# Nanobody variants against a PadR-family regulator

The target is the transcription regulator PadR N-terminal domain-containing protein from Streptosporangiales.

Target sequence: MAPIRMTTSTIKVLEVLMDADSGDDMSVYGLDVVRKSSLGTGTVYPILSRLERIGWIRSHWDDSDTPGARRKFYALTGEGRAGIKEAFAARPGLVARRFAT

Starting nanobody, numbered sequentially along the chain: QVQLQESGGGLVQAGGSLRLSCTTSGFLYLFFYLSWFRQAPGEEREFVGRIAVLAGYTRYADSVKGRFTISRDNAKNTFYLQMNSLKTEDTAVYYCAALLLLNLKYYWGQGTQVTVSS

All structures and effects here come from computational prediction, and none is confirmed by experiment.

## Trial 1: Y29F and A55G

With Y29F and A55G, the design scores far below the starting nanobody, which serves as the reference until something outscores it. In the reference, CDR1's Tyr29 rests against target Phe99, while CDR2's Ala55 touches target Lys12 and Ser37 and makes a backbone hydrogen bond to Glu15. The variant cannot be placed reliably. Glycine may loosen CDR2, but the two changes are not separated here.

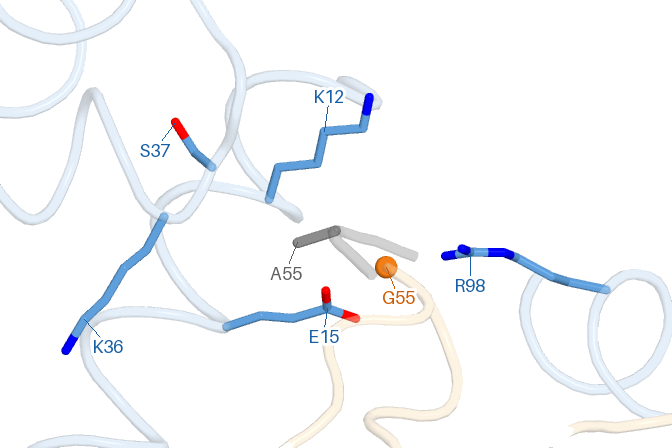
A55G near target Lys12, Glu15 and Ser37, with the old side chain in gray, the new in orange and target residues in blue. These views use one predicted model apiece and draw its polar contacts as dashes; the discussion ignores those that don't recur across predictions.

## Trial 2: Y29F and L54I

Pairing Y29F with L54I leaves the modelled interaction about the same, so the reference stays. Binder Phe29 keeps target Phe99 and adds Ala100. In CDR2, Ile54 trades target Thr8 for Phe99 and preserves the backbone hydrogen bond to Glu15. Since Y29F is tolerated here, A55G becomes the likelier cause of the drop in trial 1.

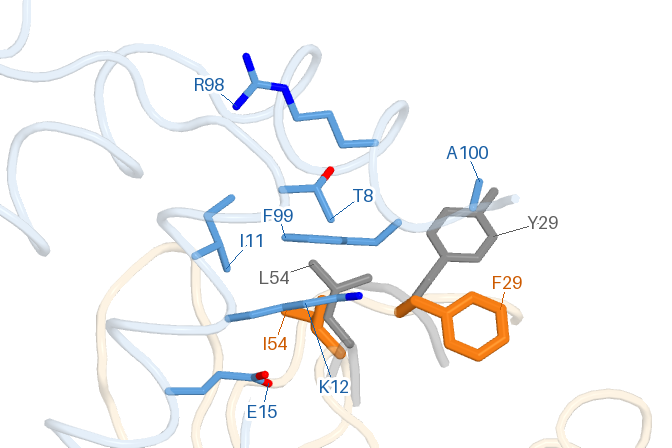
L54I and Y29F beside target Ile11, Lys12, Glu15 and Phe99.

## Trial 3: Y33R and Y57W

Y33R plus Y57W makes a far poorer predicted binder. Both original tyrosines lie against target Asp19: Tyr33 in CDR1 hydrogen-bonds to the backbone of Glu15 and Asp19, and Tyr57 in CDR2 also bonds to Asp19. Arginine might seem suited to this acidic patch, but no dependable binding mode emerges. Losing a ring at 33 or crowding position 57 could each be responsible.

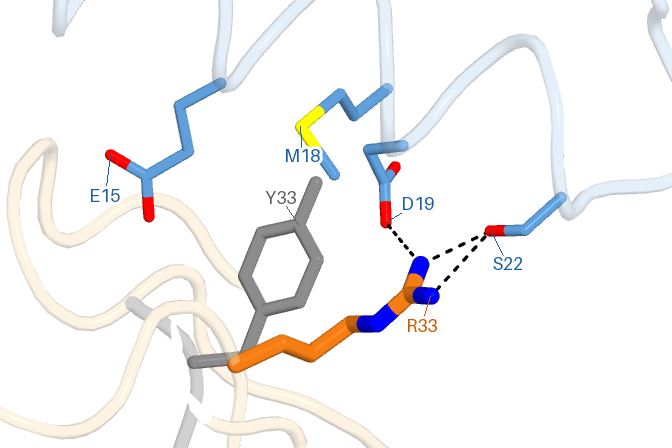
Y33R with target Glu15, Met18, Asp19 and Ser22.

## Trial 4: Y29P and L104E

The modelled interaction gets weaker with Y29P and L104E. Originally, binder Tyr29 meets target Phe99, and Leu104 in CDR3 covers target Ile84 and Lys85. The variant's placement is uncertain. Proline could distort CDR1, or glutamate could be costly to bury against Ile84, even with a lysine nearby.

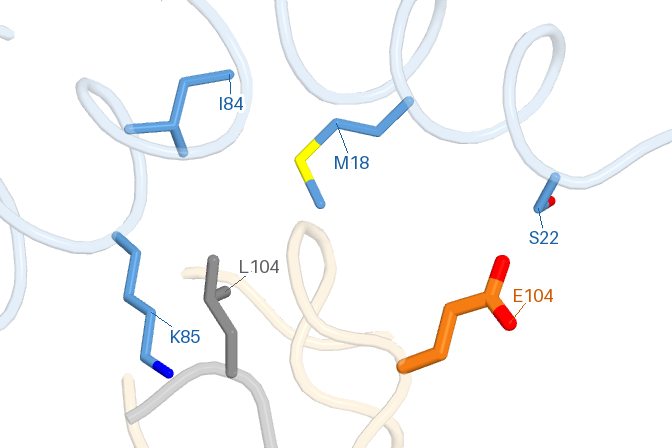
L104E, laid onto the reference pose, near target Met18, Ile84 and Lys85.

## Trial 5: F32L and Y33S

Together, F32L and Y33S score far below the reference. Phe32 in CDR1 spans target Ile11, Leu14, Glu15, Met18 and Phe88, and its neighbour Tyr33 engages Glu15 and Asp19. Shrinking both leaves no trustworthy model of the complex. The pair probably gives up too much packing surface, though this trial alone cannot divide the blame.

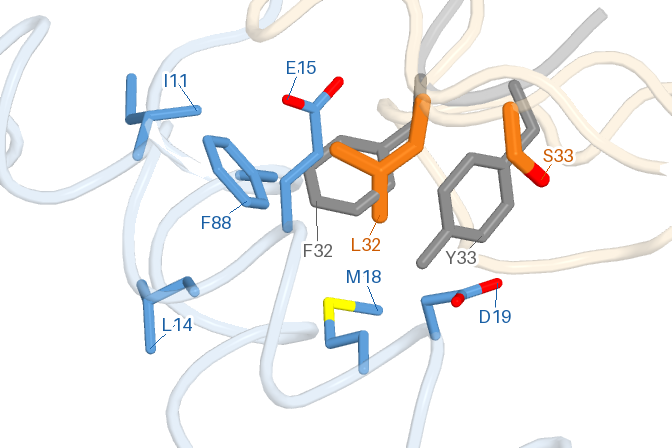
F32L and Y33S among target Ile11, Glu15, Met18, Asp19 and Phe88.

## Trial 6: F32T

On its own, F32T gives a poorer predicted binder. The binder's phenylalanine occupies a mostly nonpolar patch around target Met18 and Phe88, whereas the threonine variant has no well-defined contacts to inspect. A short, polar, beta-branched side chain is plausibly a poor cover for that surface.

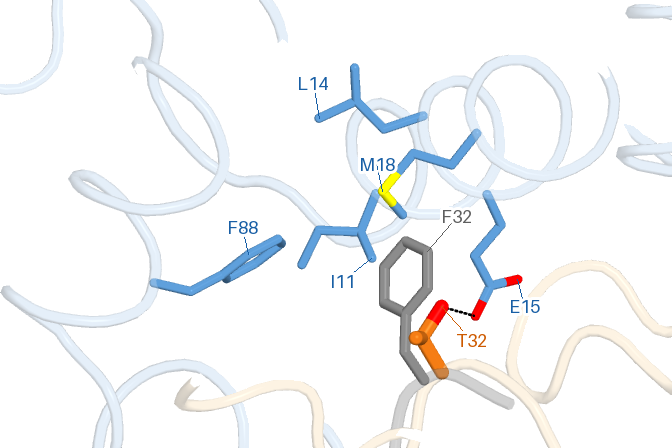
F32T facing target Ile11, Leu14, Met18 and Phe88.

## Trial 7: Y29W

Y29W scores about level with the reference and is not kept. Binder Trp29 touches target Phe99, as tyrosine does, and also reaches Ala100. As in trial 2, extra contact with the target's C-terminal end brings no evident benefit, suggesting that the choice of ring matters little here.

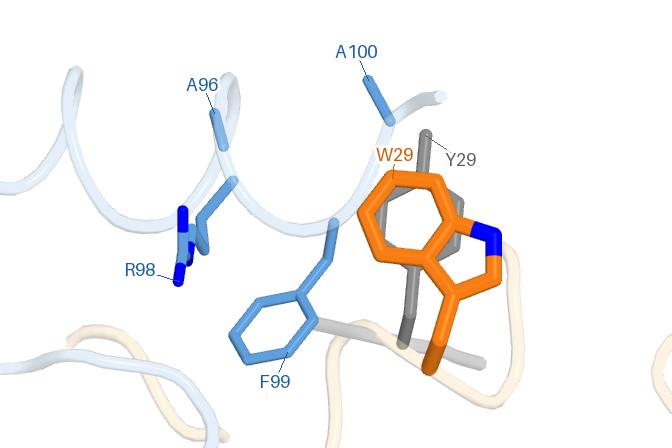
Y29W next to target Arg98, Phe99 and Ala100.

## Trial 8: F32Y and R50Y

Combining F32Y with R50Y makes the modelled interaction much weaker. The first change adds a hydroxyl where binder Phe32 meets the nonpolar patch. The second removes the salt bridge between CDR2's Arg50 and target Asp19. Either could be costly, and the predicted arrangement is too uncertain to tell which.

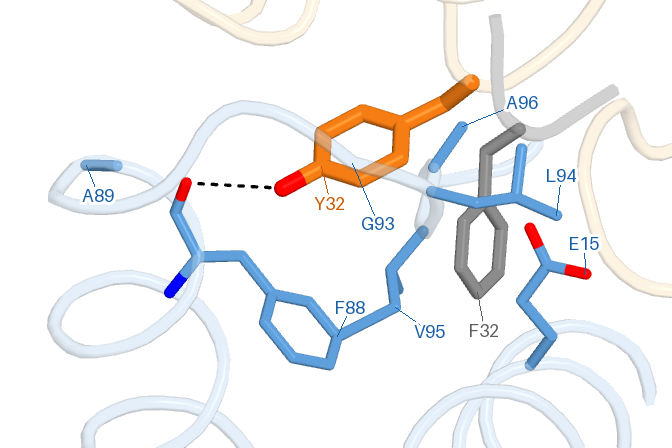
F32Y with target Glu15, Phe88, Leu94 and Val95.

## Trial 9: Y29L and L54P

The variant carrying Y29L and L54P is a far poorer predicted binder. In the reference, binder Tyr29 contacts target Phe99, while Leu54 lies along target Thr8, Ile11 and Lys12 and bonds to Glu15 through its backbone. Proline has no amide hydrogen to donate, which makes L54P the natural suspect. With two changes and no reliable structure, that remains an inference.

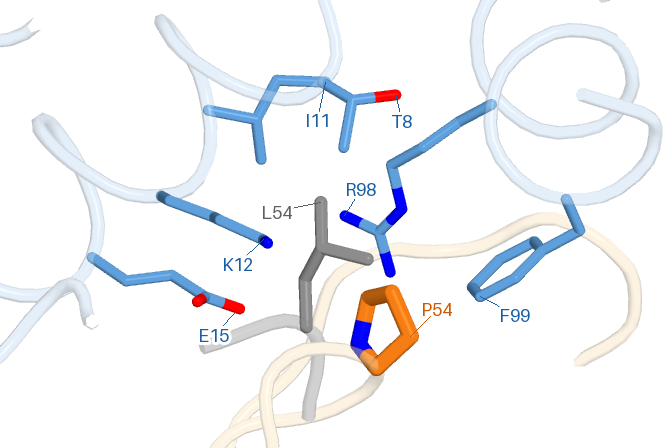
L54P, superimposed on the reference pose, by target Thr8, Ile11, Lys12 and Glu15.

## Trial 10: F32L

F32L alone scores above the reference and is carried forward. Binder Leu32 keeps target Glu15 and Met18 but gives up Ile11, Leu14 and Phe88. Elsewhere, binder Tyr57 picks up target Val16, and binder Ala55 loses Lys12.

These contacts do not readily explain the gain. Leucine may fit more comfortably than a rigid ring while staying hydrophobic, unlike threonine. The result also points to Y33S, alone or in combination, as the problem in trial 5.

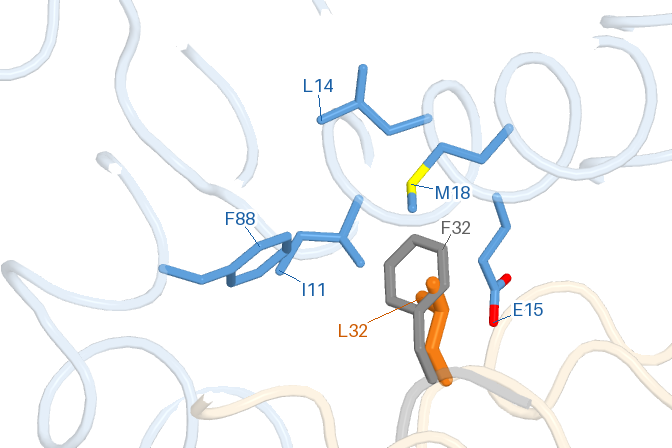
F32L among target Ile11, Leu14, Glu15, Met18 and Phe88.

## Trial 11: Y29D and L30D

With Y29D and L30D, the modelled interaction gets stronger, and this design becomes the reference. In CDR1, Asp29 drops the contact with target Phe99 and finds no lasting replacement. Position 30, previously without a consistent partner, only grazes Phe99, and binder Leu104 loses contact with target Met18.

Direct packing does not account for the improvement. Longer-range attraction to the target's Arg97 and Arg98 is one possibility, but neither aspartate can be credited separately.

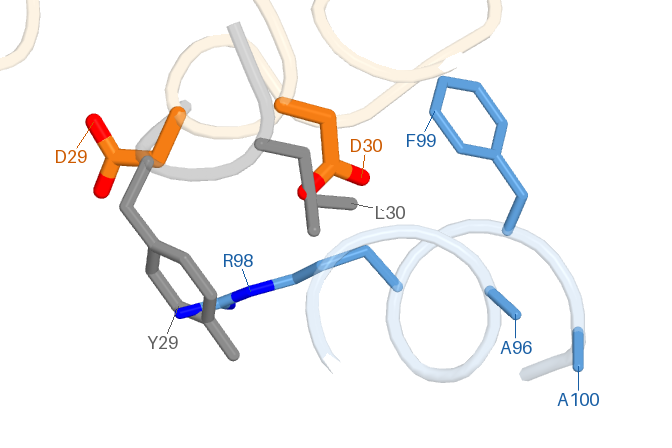
Y29D and L30D near target Arg98, Phe99 and Ala100.

## Trial 12: L54E and A55V

L54E and A55V put the design far below the reference. Binder Leu54 and Ala55 both offer backbone hydrogen bonds to target Glu15, and Leu54 also covers Thr8, Ile11 and Lys12. The variant finds no convincing docking position. A new carboxylate may repel Glu15, and valine may crowd the turn that holds it.

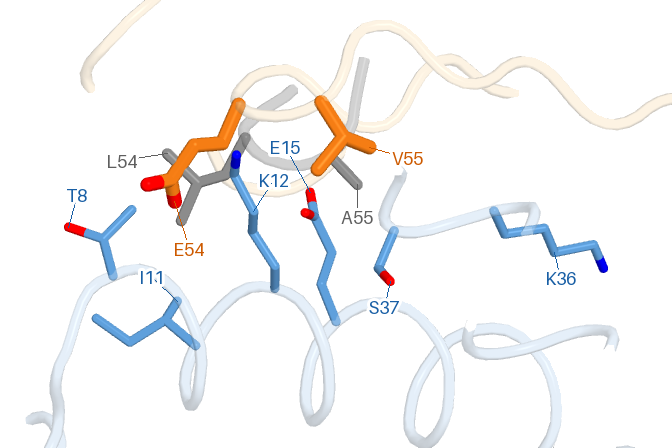
L54E and A55V, placed on the reference pose, near target Ile11, Lys12, Glu15 and Ser37.

## Trial 13: Y57F

Y57F yields a better predicted binder and joins the reference. Binder Phe57 loses the hydrogen bond to target Asp19, yet still lies against Val16, Asp19 and Lys36, and adds Glu15. Binder Ala55 regains target Lys12 and Leu101 reaches target Leu94, although binder Arg59 now sits near the similarly charged Lys36.

The hydroxyl is evidently dispensable. With Asp19 already paired to binder Arg50 and Arg59, a ring that is cheaper to bury may be worth more than another polar bond.

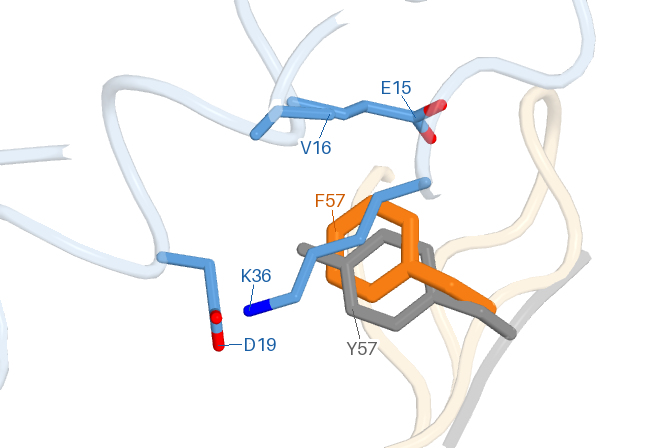
Y57F with target Glu15, Val16, Asp19 and Lys36.

## Trial 14: L54V

The modelled interaction is essentially unchanged by L54V, so leucine stays. Binder Val54 no longer reaches target Thr8 but touches Ile11, Lys12 and Glu15, and its backbone hydrogen bond survives. Neighbouring Ala55 loses target Ser37. Taken with L54I, this suggests that several aliphatic side chains will do, provided the backbone still meets Glu15.

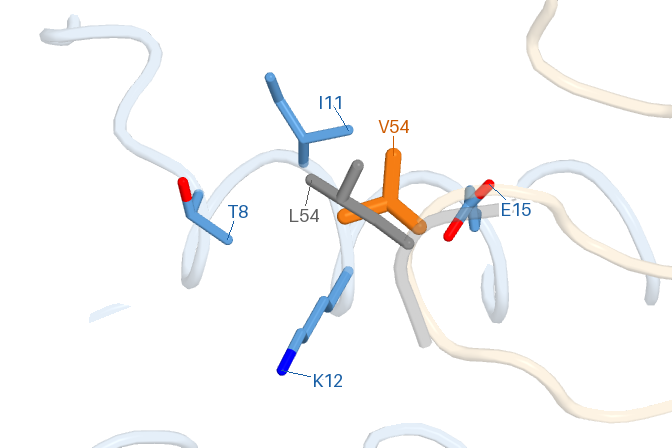
L54V beside target Thr8, Ile11, Lys12 and Glu15.

## Trial 15: Y33F and L101M

Y33F with L101M scores above the reference, and both changes are kept. Binder Phe33 gives up tyrosine's hydrogen bonds to the target backbone and extends its packing from Asp19 to Glu15 and Met18. In CDR3, Met101 touches target Phe88 and Leu94, just as leucine does, while binder Leu32 gains Phe88.

The pattern resembles Y57F, with a plain ring replacing a hydrogen-bonding one. However, methionine's flexibility could also help, so the credit belongs to the pair.

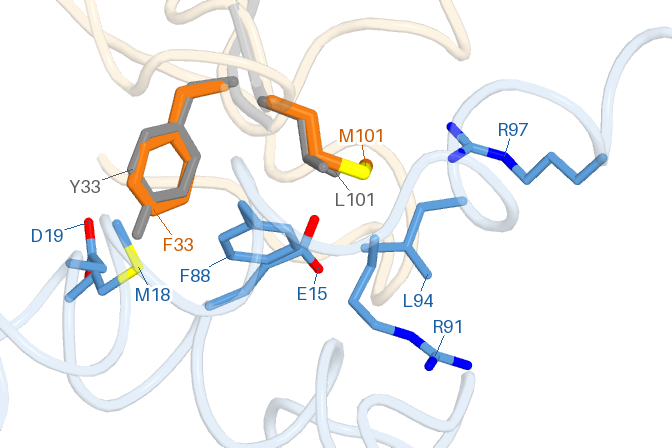
Y33F and L101M with target Glu15, Met18, Asp19, Phe88 and Leu94.

## Trial 16: A52L

A52L is neither a better nor a poorer predicted binder, and the reference holds. In CDR2, Ala52 touches only target Glu15, whereas leucine also reaches Val16 and Asp19. Binder Phe57 loses those same target residues, so the larger side chain seems simply to take over surface that is already covered.

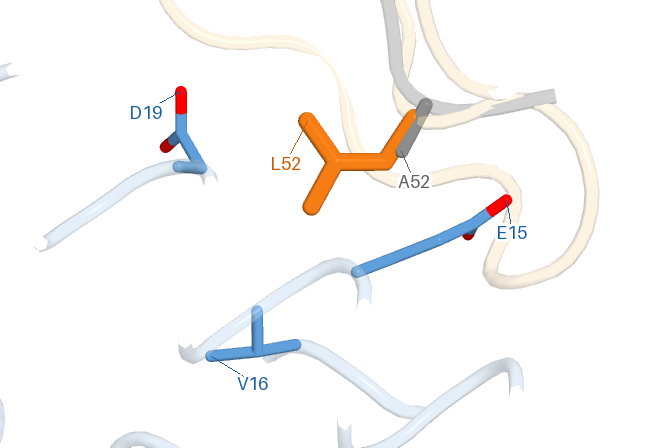
A52L facing target Glu15, Val16 and Asp19.

## Trial 17: A55D and L104W

A55D and L104W weaken the modelled interaction greatly. Binder Asp55 loses alanine's contacts with target Lys12 and Ser37 and its backbone bond to Glu15, and puts a negative charge beside that glutamate. Binder Trp104 keeps target Met18, Ile84 and Lys85, trades Phe88 for Arg81 and hydrogen-bonds to Asp21.

The whole nanobody shifts. Its Leu54 loses the bond to target Glu15 and meets Phe88 and Arg91, while its Leu32 leaves Glu15 and its Arg50 loses a hydrogen bond to Ser22. Charge repulsion is a plausible cause, though tryptophan's bulk may contribute.

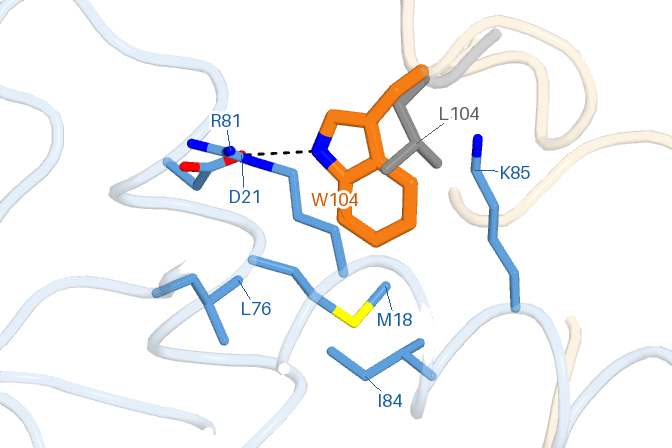
L104W, with the old binder laid onto the new pose, near target Met18, Asp21, Arg81, Ile84 and Lys85.

## The final design and what the target favors

The best design comes from trial 15. It carries Y29D, L30D, F32L, Y33F, Y57F and L101M, scores far above the start and has a confidently predicted interface.

Final sequence: QVQLQESGGGLVQAGGSLRLSCTTSGFLDDFLFLSWFRQAPGEEREFVGRIAVLAGFTRYADSVKGRFTISRDNAKNTFYLQMNSLKTEDTAVYYCAALLMLNLKYYWGQGTQVTVSS

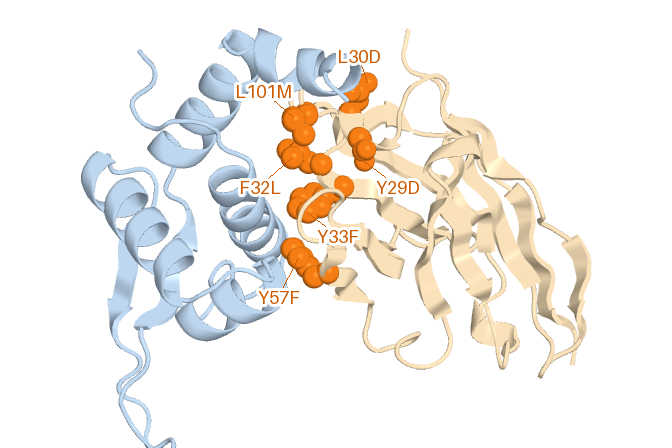
The final complex, with the target in pale blue, the binder in pale orange and side chains that differ from the start as orange spheres.

The predictions favor a binder centred on the target helix bearing Glu15, Met18 and Asp19. Glu15 takes backbone hydrogen bonds from binder positions 54 and 55, which do well with an aliphatic residue and alanine, respectively. Asp19 takes salt bridges from binder Arg50 and Arg59.

Around these polar anchors, the favored binder side chains are hydrophobic: leucine at 32, phenylalanine at 33 and 57, and Met101 and Leu104 over target Ile84, Phe88 and Leu94. Alanine suffices at 52, and paired aspartates suit the peripheral positions 29 and 30.

The predictions argue against threonine at 32. Less certainly, because the evidence comes from paired changes, they also discourage acidic residues at 54, 55 or 104, proline at 54, glycine or valine at 55, removing the ring at 33 and replacing Arg50.